Client: The target is a bacterial glyoxalase/bleomycin resistance protein/dioxygenase.

Target sequence: MIDHVSIKVKDVEQAKAFYEAALAPLGYVKGIEYPGGMQLLVEGEPGDVWVAPLPEGAEAVPTHLALRAADAAAVAAFYEAALAAGGTDNGAPGPRDYHPGYYAAFVYDPEGNNIEAVIHDWSE

Starting nanobody: EVQLVESGGGLVQPGRSLTLSCAASGFTFSSYATGWYRQAPGKQRELVAAIWGRSTMYADSVKGRFTISRDNAKNSIYLQMNSLRPEDTALYYCAALSLPTFYVYWGQGTQVTVSS

Co-folded model of the target and the binder:
Amino acid sequence: MIDHVSIKVKDVEQAKAFYEAALAPLGYVKGIEYPGGMQLLVEGEPGDVWVAPLPEGAEAVPTHLALRAADAAAVAAFYEAALAAGGTDNGAPGPRDYHPGYYAAFVYDPEGNNIEAVIHDWSE
Amino acid sequence: EVQLVESGGGLVQPGRSLTLSCAASGFTFSSYATGWYRQAPGKQRELVAAIWGRSTMYADSVKGRFTISRDNAKNSIYLQMNSLRPEDTALYYCAALSLPTFYVYWGQGTQVTVSS
């Protein structure tokens, strides 16, 4: 399982605001915070998400991260919260043809990373 | 081995000042982001202040009243708490984040109680 992941960003304060708002519907709460970044975690679960600074002079490659949601309502809440926090629409909540039961939403963070909330057991 | 030891907590009257200290051993500050967190009964632990390099940040509830500082020669950080209020009553923790590993070291905490 993933122990943690760091999302490297140019604008740390913008990214902190985005991820705190966007990931809250998925059960993430703020943990450690410092001028250069922030930890988001689900209590008692591994797989912390960190906002961290992109090294000076480095070029970011857009990354895709998919996070598990509890249900379709949480997927929809993630989508609305991420858009309200300054994200860009990349796929409204809904089923996908990837496999049966796939239900997801996609939002670009302010720096172009593709953030997804997903469940795999959706049925009408 | 990394150890963080807080001191300076106590009972103080509203409007007074208190200084917390956190002495660290087993690491050098250049690789660490350090700060103070607090937890009141029945509430979640929250950031109070953090310092990294020359940059600092504060929770909105303490801006203008609290000041974090670091003394590299003593391998210590401090929290100067002025104009204390009853809502500042909490267990105050020192924390250090290892930036290479994202591992967090916590102190055991020091109690601050603001009461008449």

Consultant: All structures and changes in binding here are predictions, not measurements.

Client: Trial 1 is M57N in the binder's CDR2, numbering sequentially along each chain. What happens?

Consultant: Predicted affinity decreases sharply. M57 lies against target E33, Y34 and P35, whereas the asparagine variant cannot be placed reliably. A short, polar amide is probably a poor substitute for methionine against the tyrosine and proline rings.

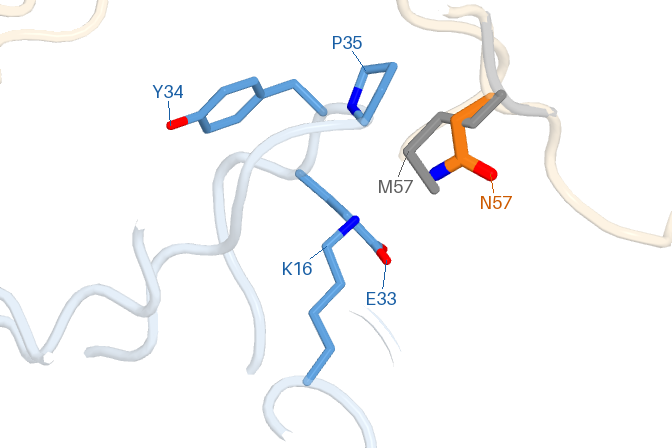
M57N overlaid on the earlier pose, with the old side chain gray, the new one orange and target K16, E33, Y34 and P35 blue. The close-ups each come from a single predicted structure, whose polar contacts are dashed; a bond that most other predictions lack is treated as absent in the text.

Client: What about I51H, also in CDR2, in trial 2?

Consultant: It is strongly disfavored by the calculation. I51 has no steady contact with the target, yet the variant has no dependable binding pose. Contacts don't explain this; isoleucine may support the nanobody's own fold beneath the loop.

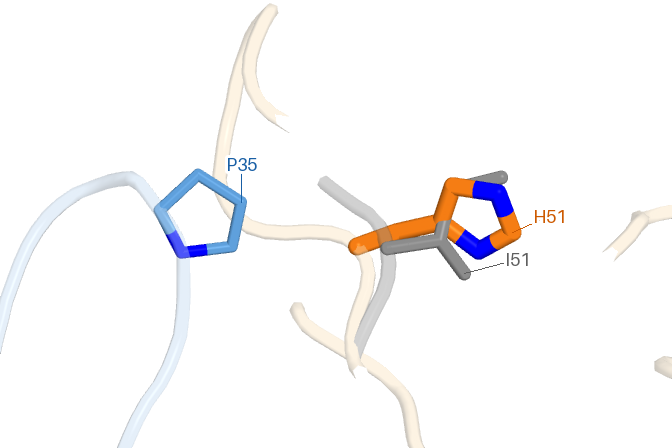
I51H overlaid on the earlier pose, with target P35.

Client: Trial 3 returns to binder position 57 with M57W.

Consultant: That is predicted to destabilize the complex greatly. Methionine's fit against target E33, Y34 and P35 gives way to an uncertain pose. Tryptophan offers plenty of nonpolar surface, so its bulk and rigidity are the likelier problem.

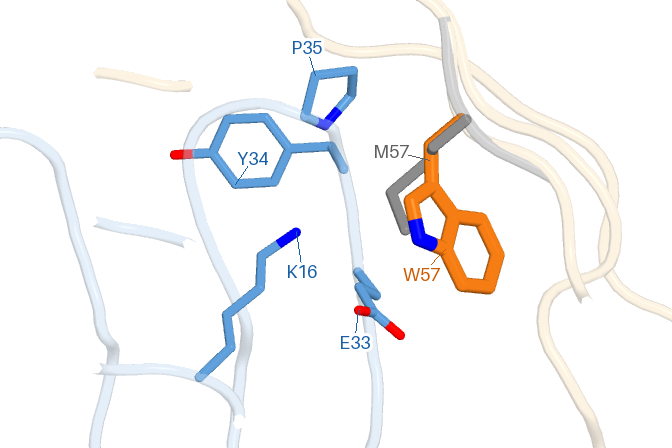
M57W superimposed on the earlier pose, with target K16, E33, Y34 and P35.

Client: How does T101I in CDR3 fare in trial 4?

Consultant: Predicted affinity is essentially unchanged, so the starting design remains the incumbent, our best so far. T101 grazes target H4, while I101 forms a backbone hydrogen bond to it. Such a bond needs no particular side chain and brings no evident gain here.

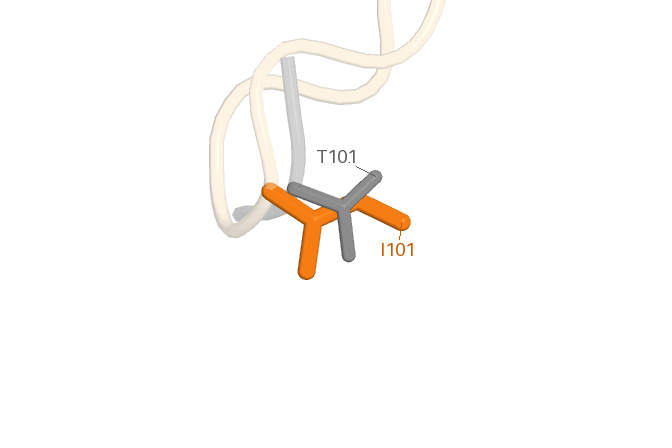
T101I, with no target residue near enough to draw.

Client: Trial 5 pairs A95I and V104W in CDR3.

Consultant: The pair is computed to be highly unfavorable. Beforehand, A95 has no regular target contact and V104 rests on target I32; afterward, no trustworthy pose emerges. Both mutations add bulk, which suggests crowding, but neither can be blamed individually.

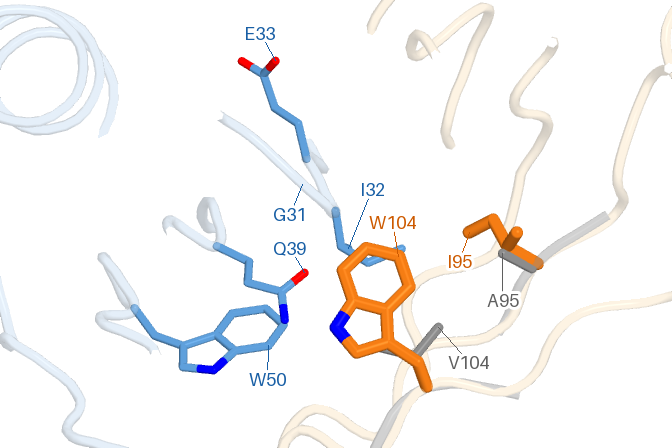
A95I and V104W overlaid on the earlier pose, with target G31, I32, E33, Q39 and W50.

Client: And L97V, in the same loop, in trial 6?

Consultant: It is predicted to stabilize the complex, and the variant becomes the incumbent. Leucine contacts target Y34 and W50, while valine contacts I32 and W50. Binder V104 also reaches target W50, and binder T101 gains a backbone hydrogen bond to target H4. The shorter hydrophobic side chain may let CDR3 settle better against the target's strands.

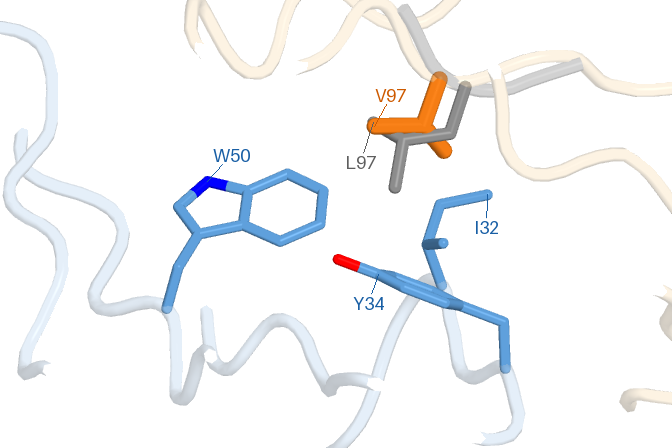
L97V with target I32, Y34 and W50.

Client: Trial 7 adds S55G in CDR2 to that design.

Consultant: The calculation has no real preference, so serine stays. S55 sits against target P35, which glycine only brushes, while binder V97 picks up target Y34. These changes may offset each other, or both may matter little.

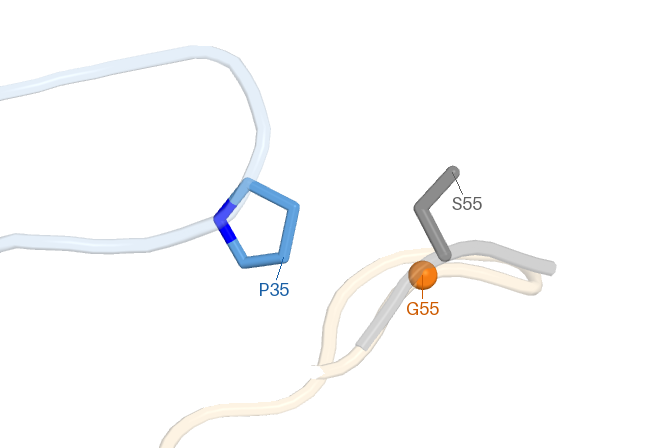
S55G with target P35.

Client: What comes of trial 8, with W52Y in CDR2 and Y103R in CDR3?

Consultant: Predicted affinity increases, and both mutations are carried forward. W52 lies against target Y34 and G36, whereas the smaller tyrosine only skims Y34 and P35. Binder position 103 has no steady target contact before or after. Binder V97 gains target Y34, and binder T101 loses its hydrogen bond to target H4. These shifts offer no clear explanation, and the credit belongs to the pair.

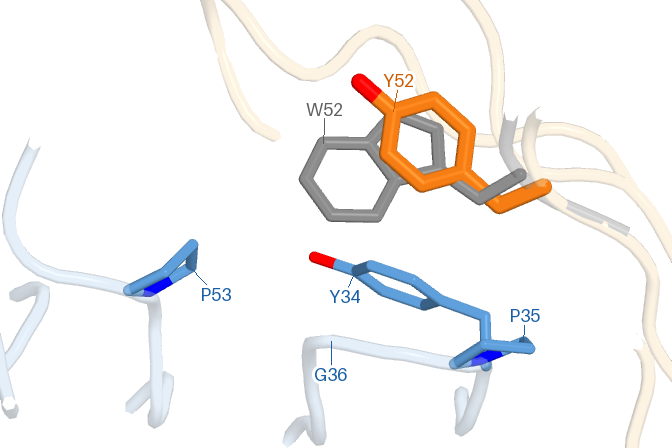
W52Y with target Y34, P35, G36 and P53.

Client: Trial 9 combines A33M in CDR1 with L99I in CDR3.

Consultant: Together they are heavily disfavored by the calculation. Methionine touches target Y34 as alanine does, but isoleucine loses leucine's contact with that ring. Binder V97 loses it too, although binder T101 regains its backbone bond to target H4. The longer methionine might push CDR3 away from the tyrosine, but the isoleucine could also be responsible.

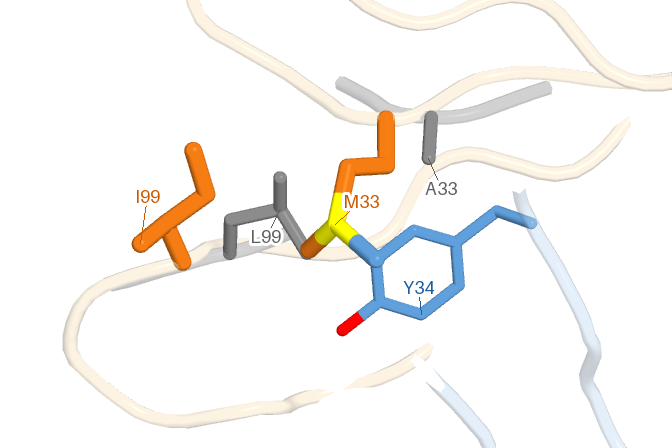
A33M and L99I with target Y34.

Client: What does A33W do alone in trial 10?

Consultant: Predicted affinity decreases steeply. Alanine's methyl group sits directly against target Y34, and with tryptophan there is no convincing pose. The likely reading is that this spot has too little room for a large side chain.

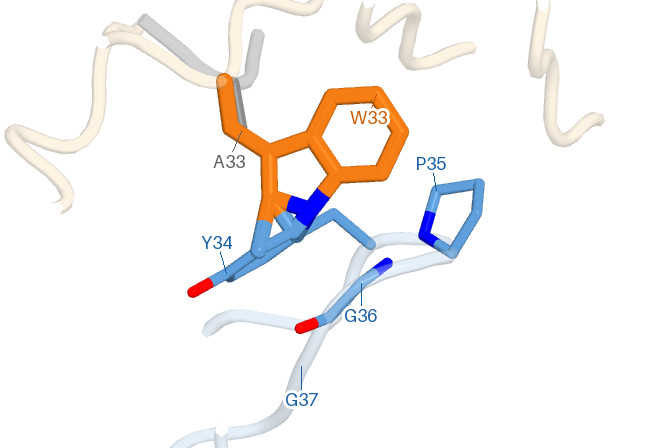
A33W with target Y34, P35, G36 and G37.

Client: Trial 11 is L99V in CDR3.

Consultant: This mutation is computed to be favorable and joins the incumbent. Valine keeps leucine's contact with target Y34, and binder Y52 now settles against the same ring. A more compact hydrophobic group may leave room for both loops to close around the tyrosine.

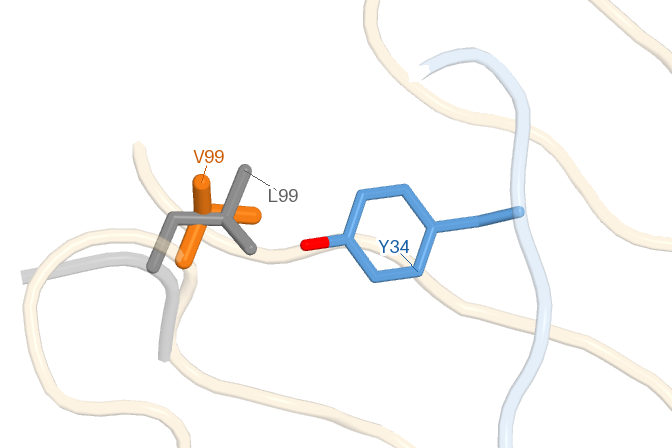
L99V with target Y34.

Client: How about R54G in CDR2, in trial 12?

Consultant: It is computed to be about neutral and is not kept. Neither arginine nor glycine makes lasting contact with the target, which suggests that the long, positive side chain contributes little to this interface.

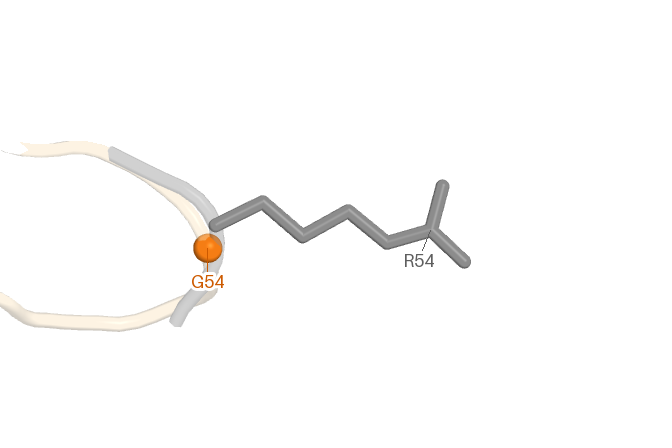
R54G, with no target residue within drawing range.

Client: Trial 13 makes two CDR2 mutations, G53D and M57V.

Consultant: Predicted affinity stays about level, and the incumbent stands. Binder position 53 has no steady target contact either way. V57 retains target Y34 and P35 but gives up E33, which binder framework residue L47 now contacts; binder F102 loses target H4. Methionine thus seems replaceable by a smaller hydrophobic residue, at least alongside G53D.

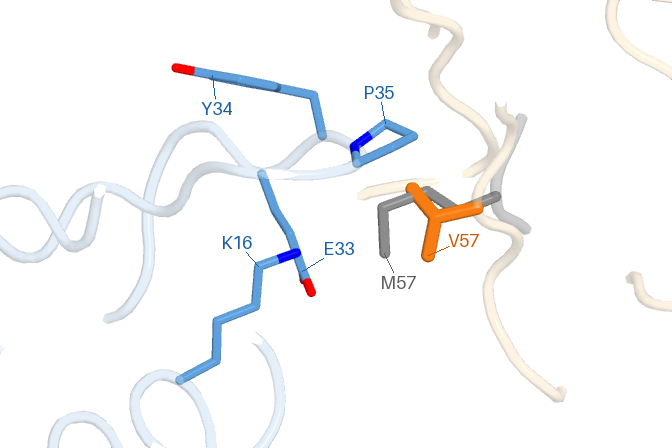
M57V with target K16, E33, Y34 and P35.

Client: In trial 14, S55W in CDR2 comes with A95H in CDR3. What is the result?

Consultant: The combination is predicted to destabilize the complex severely. Binder position 55 still rests on target P35, and position 95 just grazes target I32 both before and after. The contacts therefore leave the loss unexplained, though either larger side chain could be hard to accommodate.

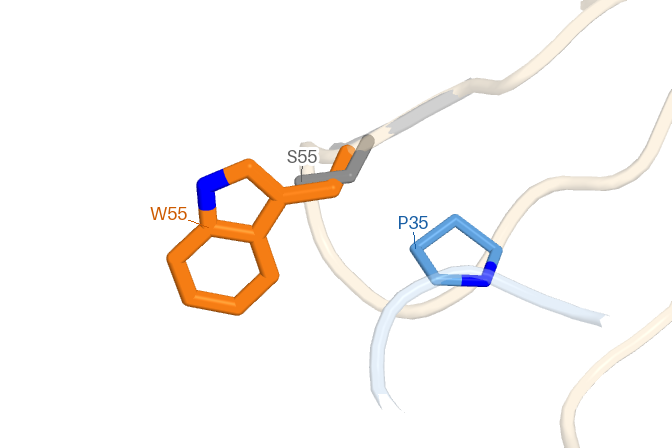
S55W with target P35.

Client: Trial 15 puts V97K into CDR3.

Consultant: Lysine is computed to be very unfavorable. V97 nestles among target I32, Y34 and W50, while the variant finds no reliable placement. Burying a long, charged side chain in that largely nonpolar patch would probably strip away its water without offering a compensating partner.

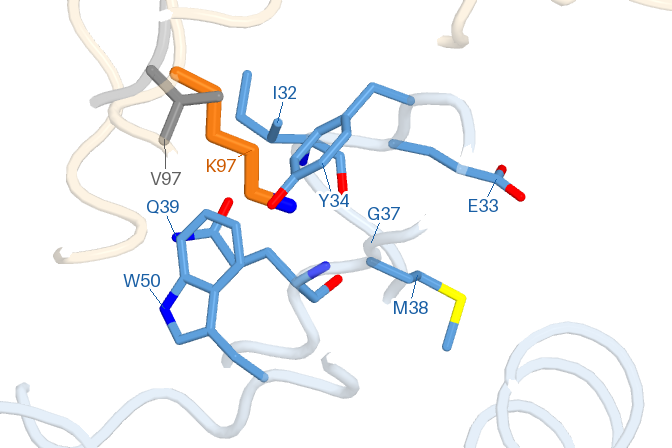
V97K overlaid on the earlier pose, with target I32, E33, Y34, G37, M38, Q39 and W50.

Client: What of A33P in CDR1, in trial 16?

Consultant: Predicted affinity hardly moves, so alanine is retained. Proline keeps the contact with target Y34, although binder V97 and V99 both lose theirs. Its compact ring seems to fit where tryptophan does not, and fewer contacts need not mean a worse prediction.

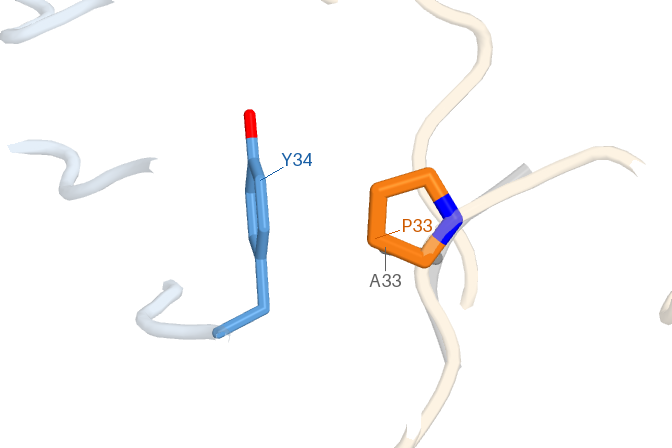
A33P with target Y34.

Client: And V97I in CDR3, in trial 17?

Consultant: It is disfavored by the calculation, and valine stays. Isoleucine holds on to target I32 and W50 but loses Y34. Since that contact also disappears with A33P at no apparent cost, the extra carbon's fit may matter more. That would agree with valine also outperforming leucine here.

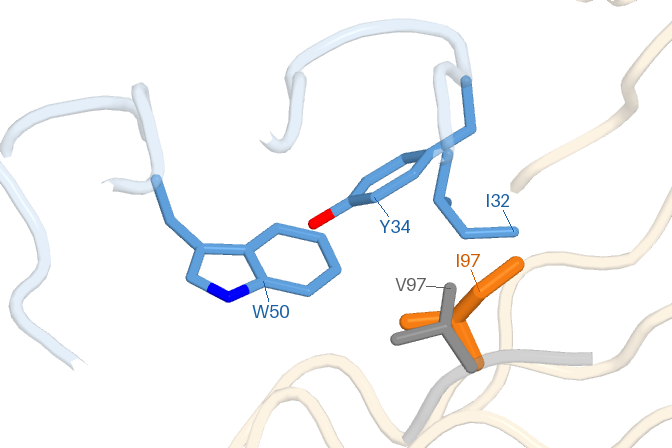
V97I with target I32, Y34 and W50.

Client: Which design comes out best overall?

Consultant: It is the incumbent from trial 11, carrying W52Y, L97V, L99V and Y103R. The calculation favors it strongly over the start, with moderate confidence in the modelled interface.

Final sequence: EVQLVESGGGLVQPGRSLTLSCAASGFTFSSYATGWYRQAPGKQRELVAAIYGRSTMYADSVKGRFTISRDNAKNSIYLQMNSLRPEDTALYYCAAVSVPTFRVYWGQGTQVTVSS

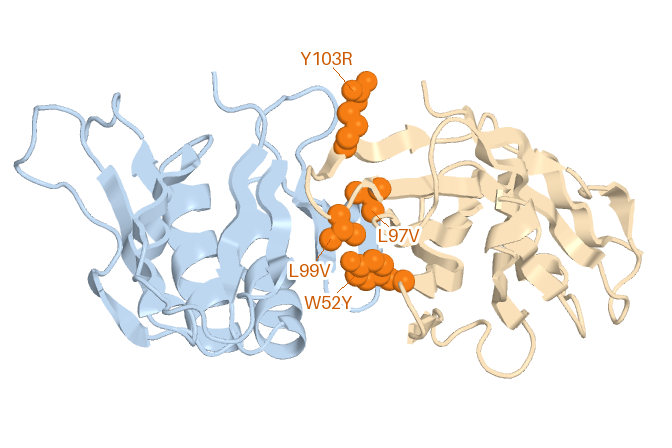
The whole final complex, with the target pale blue, the binder pale orange and the side chains changed by W52Y, L97V, L99V and Y103R as orange spheres.

Client: So what does this target want from a binder?

Consultant: The predictions favor a close, mostly nonpolar fit around target I32, Y34, P35 and W50. Target Y34 is central, surrounded by binder A33, A50, Y52, M57, V97 and V99. Valine is preferred to leucine at both 97 and 99. Position 33 suits something compact, alanine or proline, and 57 suits a moderately sized hydrophobic residue, methionine or possibly valine. Tyrosine at 52 is supported only together with arginine at 103.

Around that core, binder S55 meets target P35, binder V104 covers target I32 and W50, and binder F102 spreads its ring across target H4, S6, W50 and A52. The nanobody's framework aromatics Y37 and W106 lean on target I32, and Y37 also hydrogen-bonds to the backbone of target E33. Binder Y37, A50, F102 and W106 are never varied, so their importance is inferred from contacts alone.

On the binder, the predictions argue against tryptophan at 33 or 57, asparagine at 57, lysine or isoleucine at 97, and histidine at 51, even though I51 makes no steady target contact. They also disfavor A33M with L99I, and enlarging 95 together with 55 or 104. Overall, they favor compact hydrophobic side chains around the target's Y34 over added bulk or buried charge.